Refining a nanobody against a bacterial acylphosphatase

The starting design is a 122-residue nanobody that sits against two loops and a neighbouring helix of its target, an acylphosphatase from candidate-phyla bacteria. Every structure and binding outcome here is a computed prediction, not a measurement.

Target sequence: MPEYQKMRVFGRVQRVLFRDSARRRAAASGLTGYVRNAEDGSLEIVAAGDGAKVAELFEWAKRGPIFARVDRYEISAVSFPETFGDFIIKY

Starting nanobody: QVQLQESGGGLVQAGGSLRLSCAASGNFSRLDIMGWYRQAPGKEREFVAGILSSGTANYADSVKGRFTISRDNAKNTVYLQMNSLKPEDTAVYYCAVDATLPGRPTPEDHYWGQGTQVTVSS

Predicted structure:
């Protein structure tokens, strides 16, 4: 099963263009996966591809876009039965 | 380094309109998010509106339907059209941008303007 890296971001992270910014950056780095707003108010990023590029995306996400306030985050490895062909926003 | 020049603030009666502008200049390769914070006396800064170069925009709930954000990518300028203004909208409005500088990887650098006063009288 393909392995992805998952980041959960907590704070004022929804409705501040975080998903759109993450998608643009991930796509520019050739990463696959998704970003979504979770029901608990956090933001979830799941990414695979070049390990250095995934790390770069996650380093950016620790601050987020200018209007975000990131209070904490969690990073873990996850496995999915499906493979993403690109990087998408999930709703 | 990025410089931000705000304009368009002032005094207006409740129900009136103002249009804020902010031009970005300096040494950058890309402006990603452009937008506006505001801060009233004794309060924290609050997000007002932001817009990506693609045109995708988001607004604070308190201003949805009354404020419209737009940008001119060729001029590196963001606008905030503020209609149906209320006394609660009284604040200093700060232009804000995420910029990518030449020769720098991500993360982007965040820049703020000096602010422009908007005062809405009843």
């Amino acid at each position: 099963m393909p392995e992805y890296q998952k980041m959960r971001v907590f704070g004022r992270v929804q409705r501040v263009l975080f998903r759109d910014s993450a998608r643009r950056r991930a796509a520019a780095s050739g990463l696959t996966g998704y970003v979504r707003n979770a029901e608990d108010g956090s933001l979830e990023i799941v990414a695979a591809g070049d390990g250095a590029k995934v790390a770069e995306l996650f380093e950016w996400a620790k601050r987020g876009p200018i209007f975000a306030r990131v209070d904490r985050y969690e990073i873990s490895a996850v496995s999915f039965p499906e493979t993403f062909g690109d990087f998408i926003i999930k709703y | 380094q990025v410089q931000l020049q705000e304009s368009g603030g002032g005094l207006v009666q409740a129900g009136g309109s103002l249009r804020l502008s902010c031009a970005a200049s300096g040494n950058f390769s890309r402006l990603d998010i452009m937008g506006w914070y505001r801060q009233a006396p004794g309060k924290e800064r609050e997000f007002v509106a932001g817009i990506l170069s693609s045109g995708t925009a988001n607004y604070a709930d308190s201003v949805k339907g009354r404020f419209t954000i737009s940008r001119d990518n060729a001029k590196n300028t963001v606008y905030l059209q503020m209609n149906s203004l209320k006394p609660e909208d009284t604040a200093v409005y700060y232009c804000a941008v995420d910029a990518t500088l030449p020769g720098r990887p991500t993360p982007e650098d965040h820049y703020w303007g000096q602010g422009t006063q908007v005062t809405v009288s009843s």

Numbering runs sequentially along each chain, not by an antibody scheme. The target's hydrophobic P65, I66 and F67 meet binder I33 in CDR1, A96, D98 and H110 in CDR3, and framework residues Y37, F47 and W112. In CDR2, binder L52 rests on target D20, and binder N58 on target R15 and L17. Binder D32 and E108 form salt bridges with R24 and R25 on the target helix. Each round makes replacements in the incumbent, the best binder so far, and is judged against it.

Problem 1. Which direction does predicted binding move with N58Q?

Solution. Upward, and the variant becomes the incumbent. Asparagine hydrogen-bonds to the backbone of target R15 and lies against R15 and L17. Glutamine, one carbon longer, keeps the packing but loses the hydrogen bond. That bond appears dispensable, though the contacts do not explain the gain.

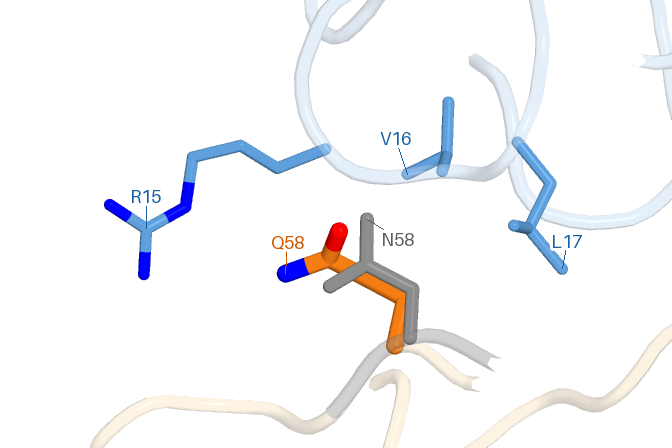
N58Q beside target R15, V16 and L17, with the old side chain gray, the new one orange and target residues blue. Dashes in these pictures mark polar contacts in a single prediction; the description keeps to bonds found in a majority of the models.

Problem 2. Is the variant with R30N and L52N predicted to bind more strongly or more weakly than the incumbent?

Solution. Neither; it is about on par and is not kept. R30N, in CDR1, removes a positive charge near target R24, but also the packing against it. L52N largely withdraws from target L17 and D20, while binder T56 picks up contact with L17. Gains and losses may cancel.

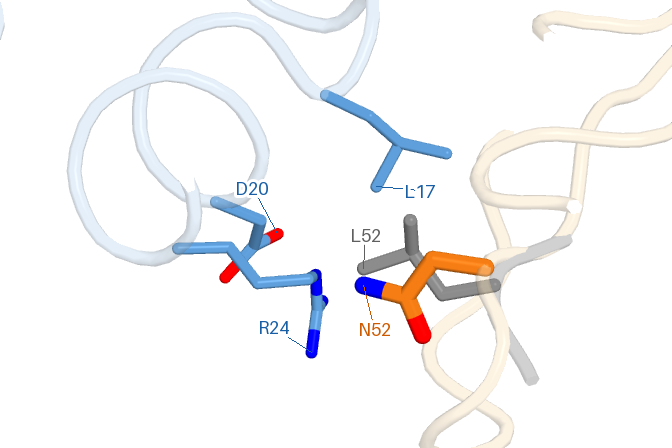
L52N with target L17, D20 and R24.

Problem 3. Should we expect I33R, D109G and H110R to boost binding?

Solution. No, expect a steep decline; the incumbent stays. Before the change, binder I33 touches target L17, P65 and F67, binder D109 pairs with target R25, and binder H110 meets target I66 and hydrogen-bonds to the G64 backbone. The variant cannot be placed reliably, so its contacts are unknown. Burying arginine among hydrophobic residues is a plausible cause, but any of the three replacements could contribute.

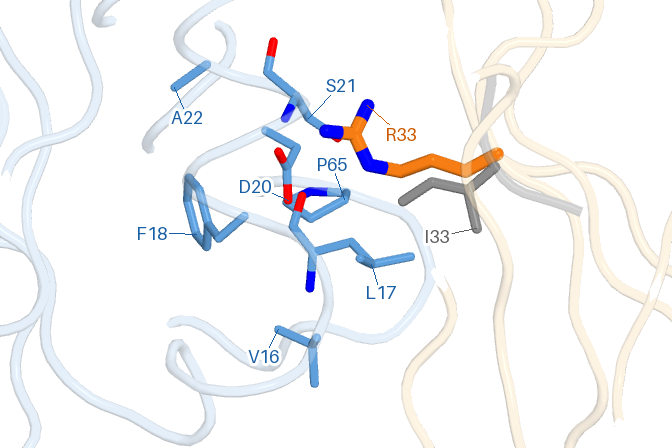
I33R overlaid on the incumbent's pose, near target L17, D20 and P65.

Problem 4. Put plainly, does D98E help or harm predicted binding?

Solution. It harms it, so D98 stays. Aspartate fits against target P65 and I66 and hydrogen-bonds to the I66 backbone. Glutamate keeps that bond and adds a salt bridge to target R25, but leaves P65. Nearby contacts rearrange: among other shifts, binder A96 loses target I66, and binder H110 loses its bond to target G64. The extra length seems to disturb a close fit more than the salt bridge repays.

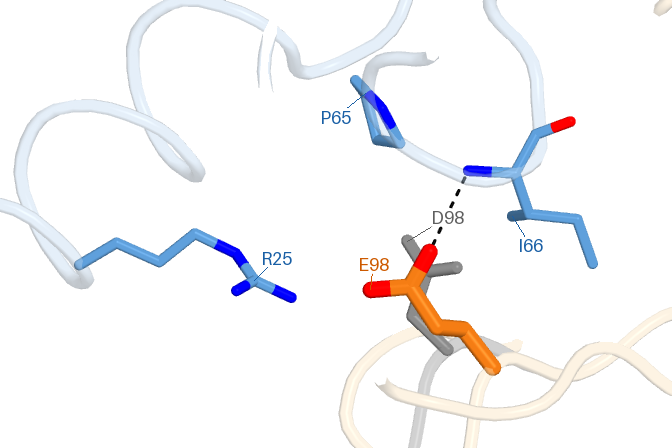
D98E with target R25, P65 and I66.

Problem 5. How would you classify the effect of L52M with Y111I on predicted affinity: enhancing, neutral or detrimental?

Solution. Enhancing, and both are carried forward. Methionine, long and flexible, keeps leucine's contacts with target L17 and D20 and also reaches R24. Binder position 111, in CDR3, only grazes target I66 before and after. The visible change is at 52, but the paired replacements leave the credit unassigned.

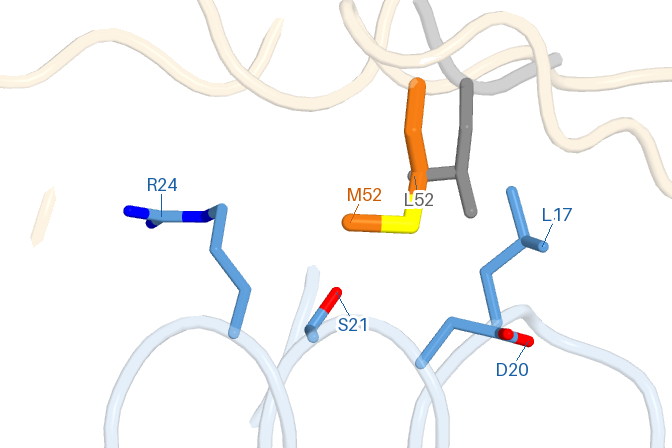
L52M among target L17, D20, S21 and R24.

Problem 6. Which way does computed binding go with D98N?

Solution. Downward, and the replacement is dropped. Asparagine retains the packing and backbone hydrogen bond at target I66 and touches P65 as well, so the contacts do not account for the loss. Since glutamate keeps the charge and asparagine the size, yet both fare worse, the position seems to prefer aspartate's combination of the two.

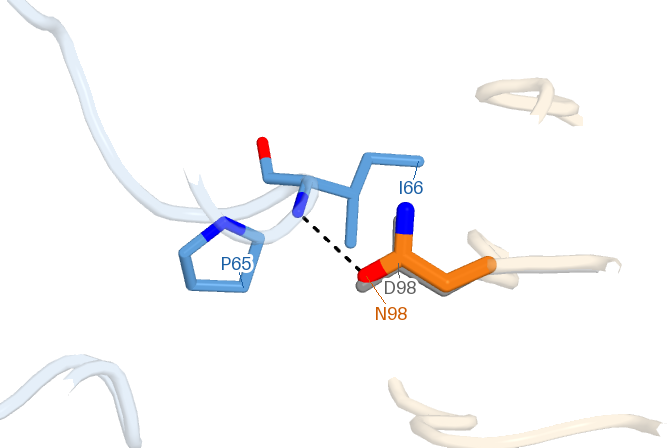
D98N beside target P65 and I66.

Problem 7. Do R30G, D32R and I33V make a stronger or weaker predicted binder than the incumbent?

Solution. Weaker, and none is kept. Binder G30 lets go of target R24, while binder R32 puts a like charge against that arginine in place of a salt bridge. Binder V33 holds target L17 and F67 but trades P65 for I66, and binder H110 loses its bond to target G64. Repulsion is a reasonable suspect, though it is not tested alone.

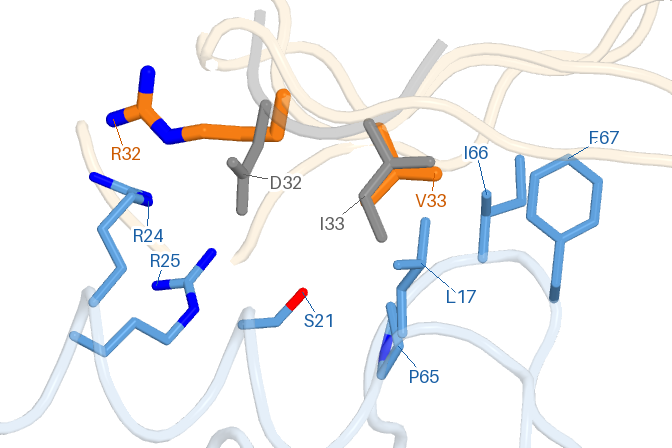
I33V and D32R with target L17, R24, I66 and F67.

Problem 8. Is a boost in binding likely from G35S with I111V?

Solution. No, expect a large drop; the incumbent stands. Binder G35 lightly brushes target F67, as binder I111 does target I66, and the variant yields no trustworthy pose. Glycine has no side chain, so even serine might crowd the space beside the phenylalanine ring, but that remains an inference.

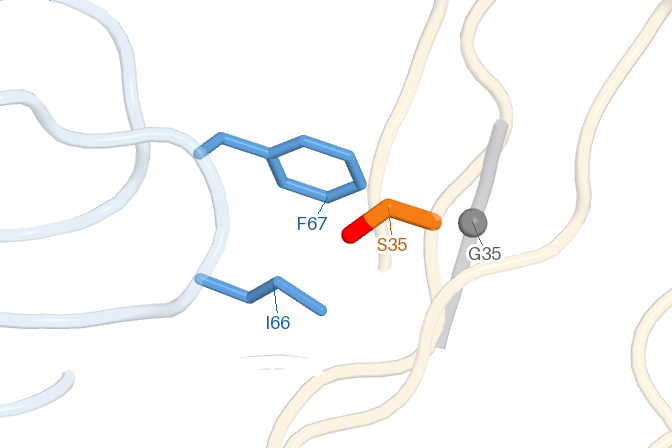
G35S overlaid on the incumbent's pose, beside target I66 and F67.

Problem 9. In plain terms, is E108D expected to help or harm binding?

Solution. Neither, really, so E108 remains. Both acids form a salt bridge from CDR3 to target R25. The long, flexible arginine can probably accommodate either length.

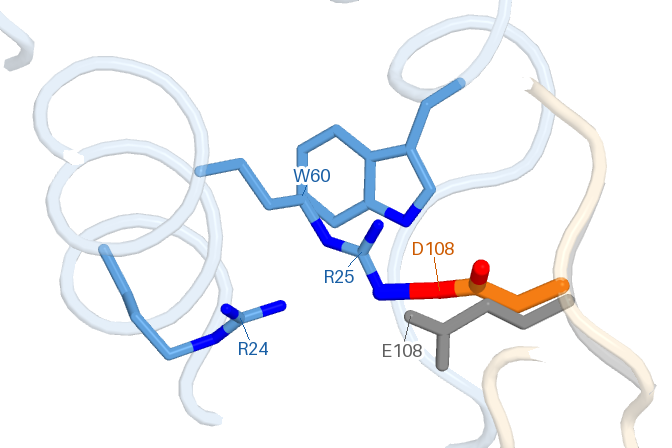
E108D with target R24, R25 and W60.

Problem 10. Are M52A, T106P and E108T together enhancing, neutral or detrimental for modelled affinity?

Solution. Neutral, and the incumbent is unchanged. Alanine loses target R24 and scarcely reaches L17 and D20, although binder T56 again meets L17. In CDR3, T106P gives up contact with target W60, and E108T gives up the salt bridge to target R25. Neither those contacts nor a long side chain at binder position 52 appears essential.

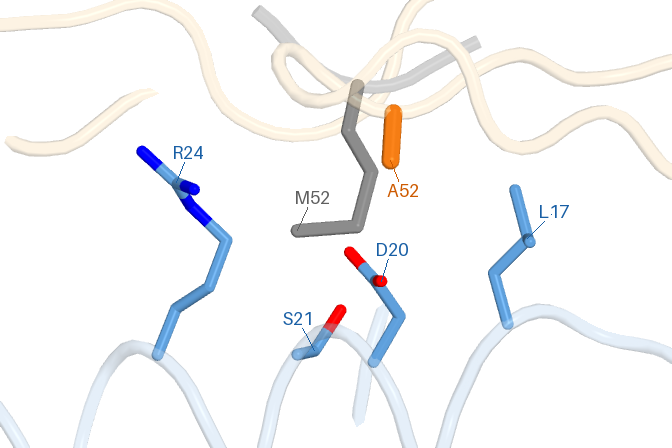
M52A with target L17, D20, S21 and R24.

Problem 11. In which direction do R30L, M52W and V97I move predicted binding?

Solution. Sharply downward, and all are discarded. In the incumbent, R30 lies against target R24, M52 spans target L17, D20 and R24, and V97 in CDR3 skims target I66. No dependable arrangement emerges for the variant. Rigid, bulky tryptophan may not fit where smaller residues do, though the other replacements cannot be cleared.

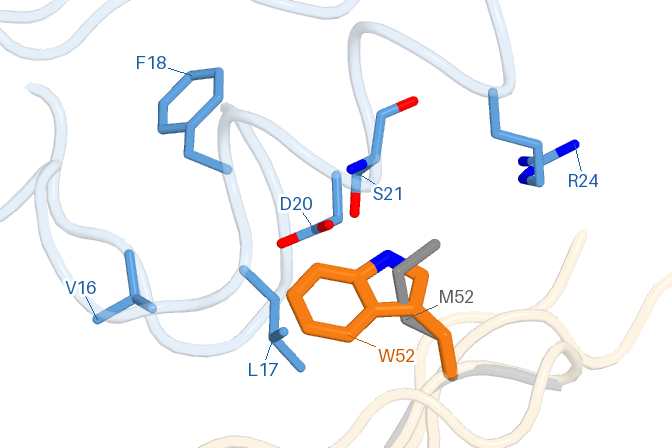
M52W overlaid on the incumbent's pose, near target L17, D20 and R24.

Problem 12. With R30Y, A96S and T100V, is modelled binding stronger or weaker than the incumbent's?

Solution. Weaker, so nothing carries over. Tyrosine keeps contact with target R24 without the like charge, and binder D32 gains a hydrogen bond to target S21. T100V loses only a faint contact with target R25. Serine, like alanine, sits against target I66 and F67. A hydroxyl on that oily surface may be costly, but the contacts do not settle the cause.

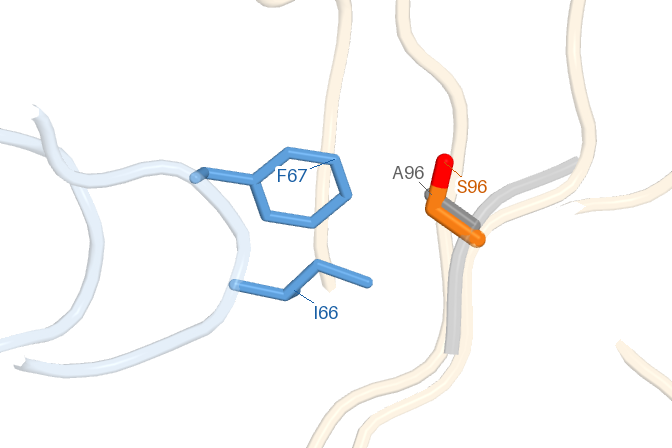
A96S against target I66 and F67.

Problem 13. Should we expect tighter binding from V97P, T100F and T106V?

Solution. No, expect a severe decline, and the incumbent holds. All three lie in CDR3, where V97 and T100 lightly touch target I66 and R25 respectively, and T106 rests on target W60. The variant's placement is too uncertain to read. Proline restricts the backbone and might distort the stretch holding binder A96 and D98, while phenylalanine adds considerable bulk.

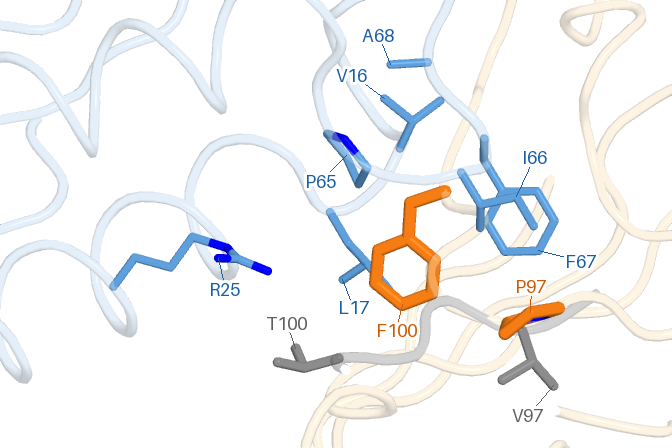
T100F and V97P overlaid on the incumbent's pose, near target R25, P65, I66 and F67.

Problem 14. Simply put, do I33L and I51F help or harm computed binding?

Solution. They harm it greatly, and the pair is rejected. The nanobody shifts on the target. Binder L33 keeps target L17 and F67, exchanging P65 for V16 and I66, while position 51 in CDR2 moves its glancing contact from target L17 to F67. Binder M52 also leaves L17 for F67, and target R24 loses its packing with binder R30 and its salt bridge with binder D32. The displacement probably costs more than the new contacts supply.

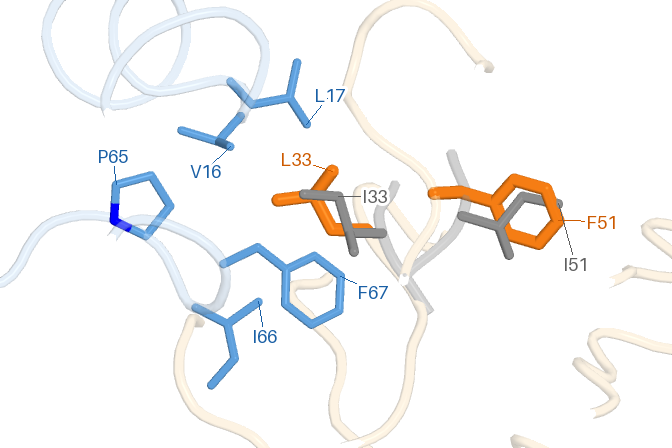
I33L and I51F near target V16, L17, I66 and F67, with the old binder laid onto the new pose.

Problem 15. How should we classify D32P, I33L and I111Y for predicted affinity: enhancing, neutral or detrimental?

Solution. Enhancing, and this variant takes over as incumbent. Proline lies against target R24 in place of the salt bridge, and binder R30 no longer packs there. Leucine keeps target L17 and F67 but releases P65, and the restored tyrosine still only skims target I66. Proline may steady CDR1, although no replacement is isolated. Because I33L is tolerated here, the loss in round 14 more likely involves I51F, alone or in combination.

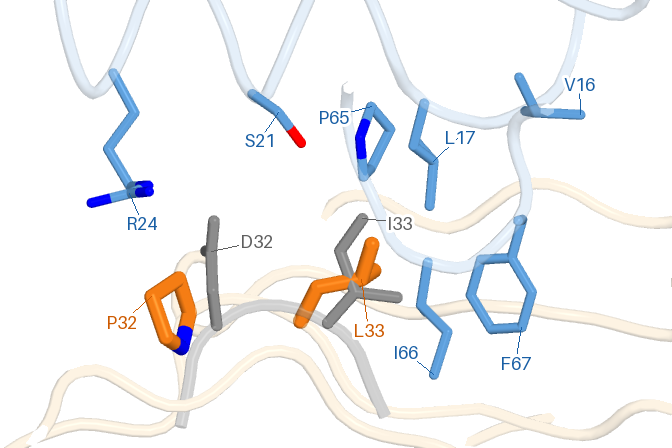
I33L and D32P with target L17, R24, P65 and F67.

Problem 16. Where does expected binding go with G35S, T106I and Y111L?

Solution. Far downward, so the incumbent remains. The original residues make only slight contacts: G35 with target F67, T106 with target R25 and E56, and Y111 with target I66. The variant has no reliable pose. G35S also features in the large drop of round 8, with different companions, which strengthens the suspicion against it without proving it.

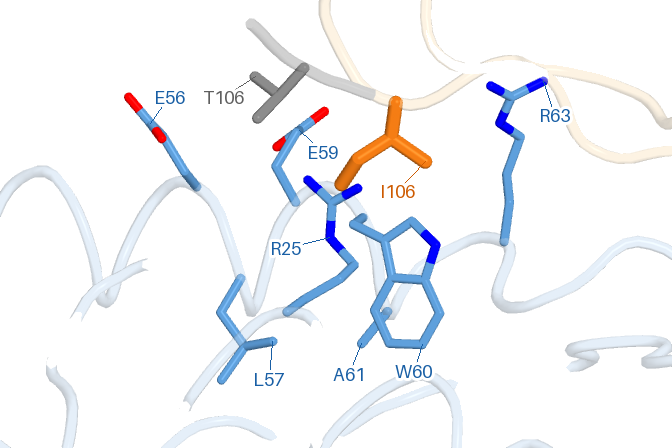
T106I overlaid on the incumbent's pose, near target R25, E56 and W60.

The best design overall comes from round 15 and differs from the start by D32P, I33L, L52M and N58Q. It is predicted to bind far better than the starting nanobody, with a confidently modelled interface.

Final nanobody: QVQLQESGGGLVQAGGSLRLSCAASGNFSRLPLMGWYRQAPGKEREFVAGIMSSGTAQYADSVKGRFTISRDNAKNTVYLQMNSLKPEDTAVYYCAVDATLPGRPTPEDHYWGQGTQVTVSS

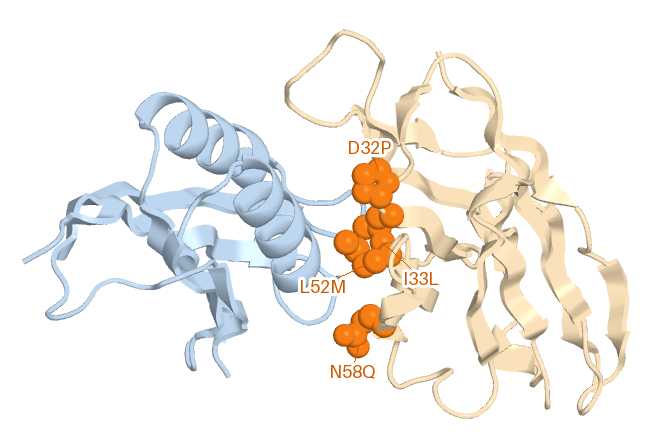
The whole final complex, with the target pale blue, the binder pale orange and side chains that differ from the start as orange spheres.

What, then, does this target want from a binder? The predictions favor a close, largely nonpolar cradle for target I66 and F67, built from binder L33, F47, A96 and W112, with glycine probably best left at 35. Binder D98 and H110 secure the same loop through hydrogen bonds to the backbone of target I66 and G64 respectively. Aspartate at 98 is the best-supported preference, since both of its close relatives fare worse when tested alone.

Across target R15, L17 and D20, the predictions favor glutamine over asparagine at binder position 58. Methionine suits binder position 52, although smaller residues appear tolerable. Salt bridges to target R24 and R25 seem optional, and the best design meets R24 with proline at 32.

The cautions are less certain because they come from combined replacements. In the binder, the predictions lean against arginine at 32, 33 or 110, serine at 35 or 96, large aromatic rings at 51, 52 or 100, and proline at 97.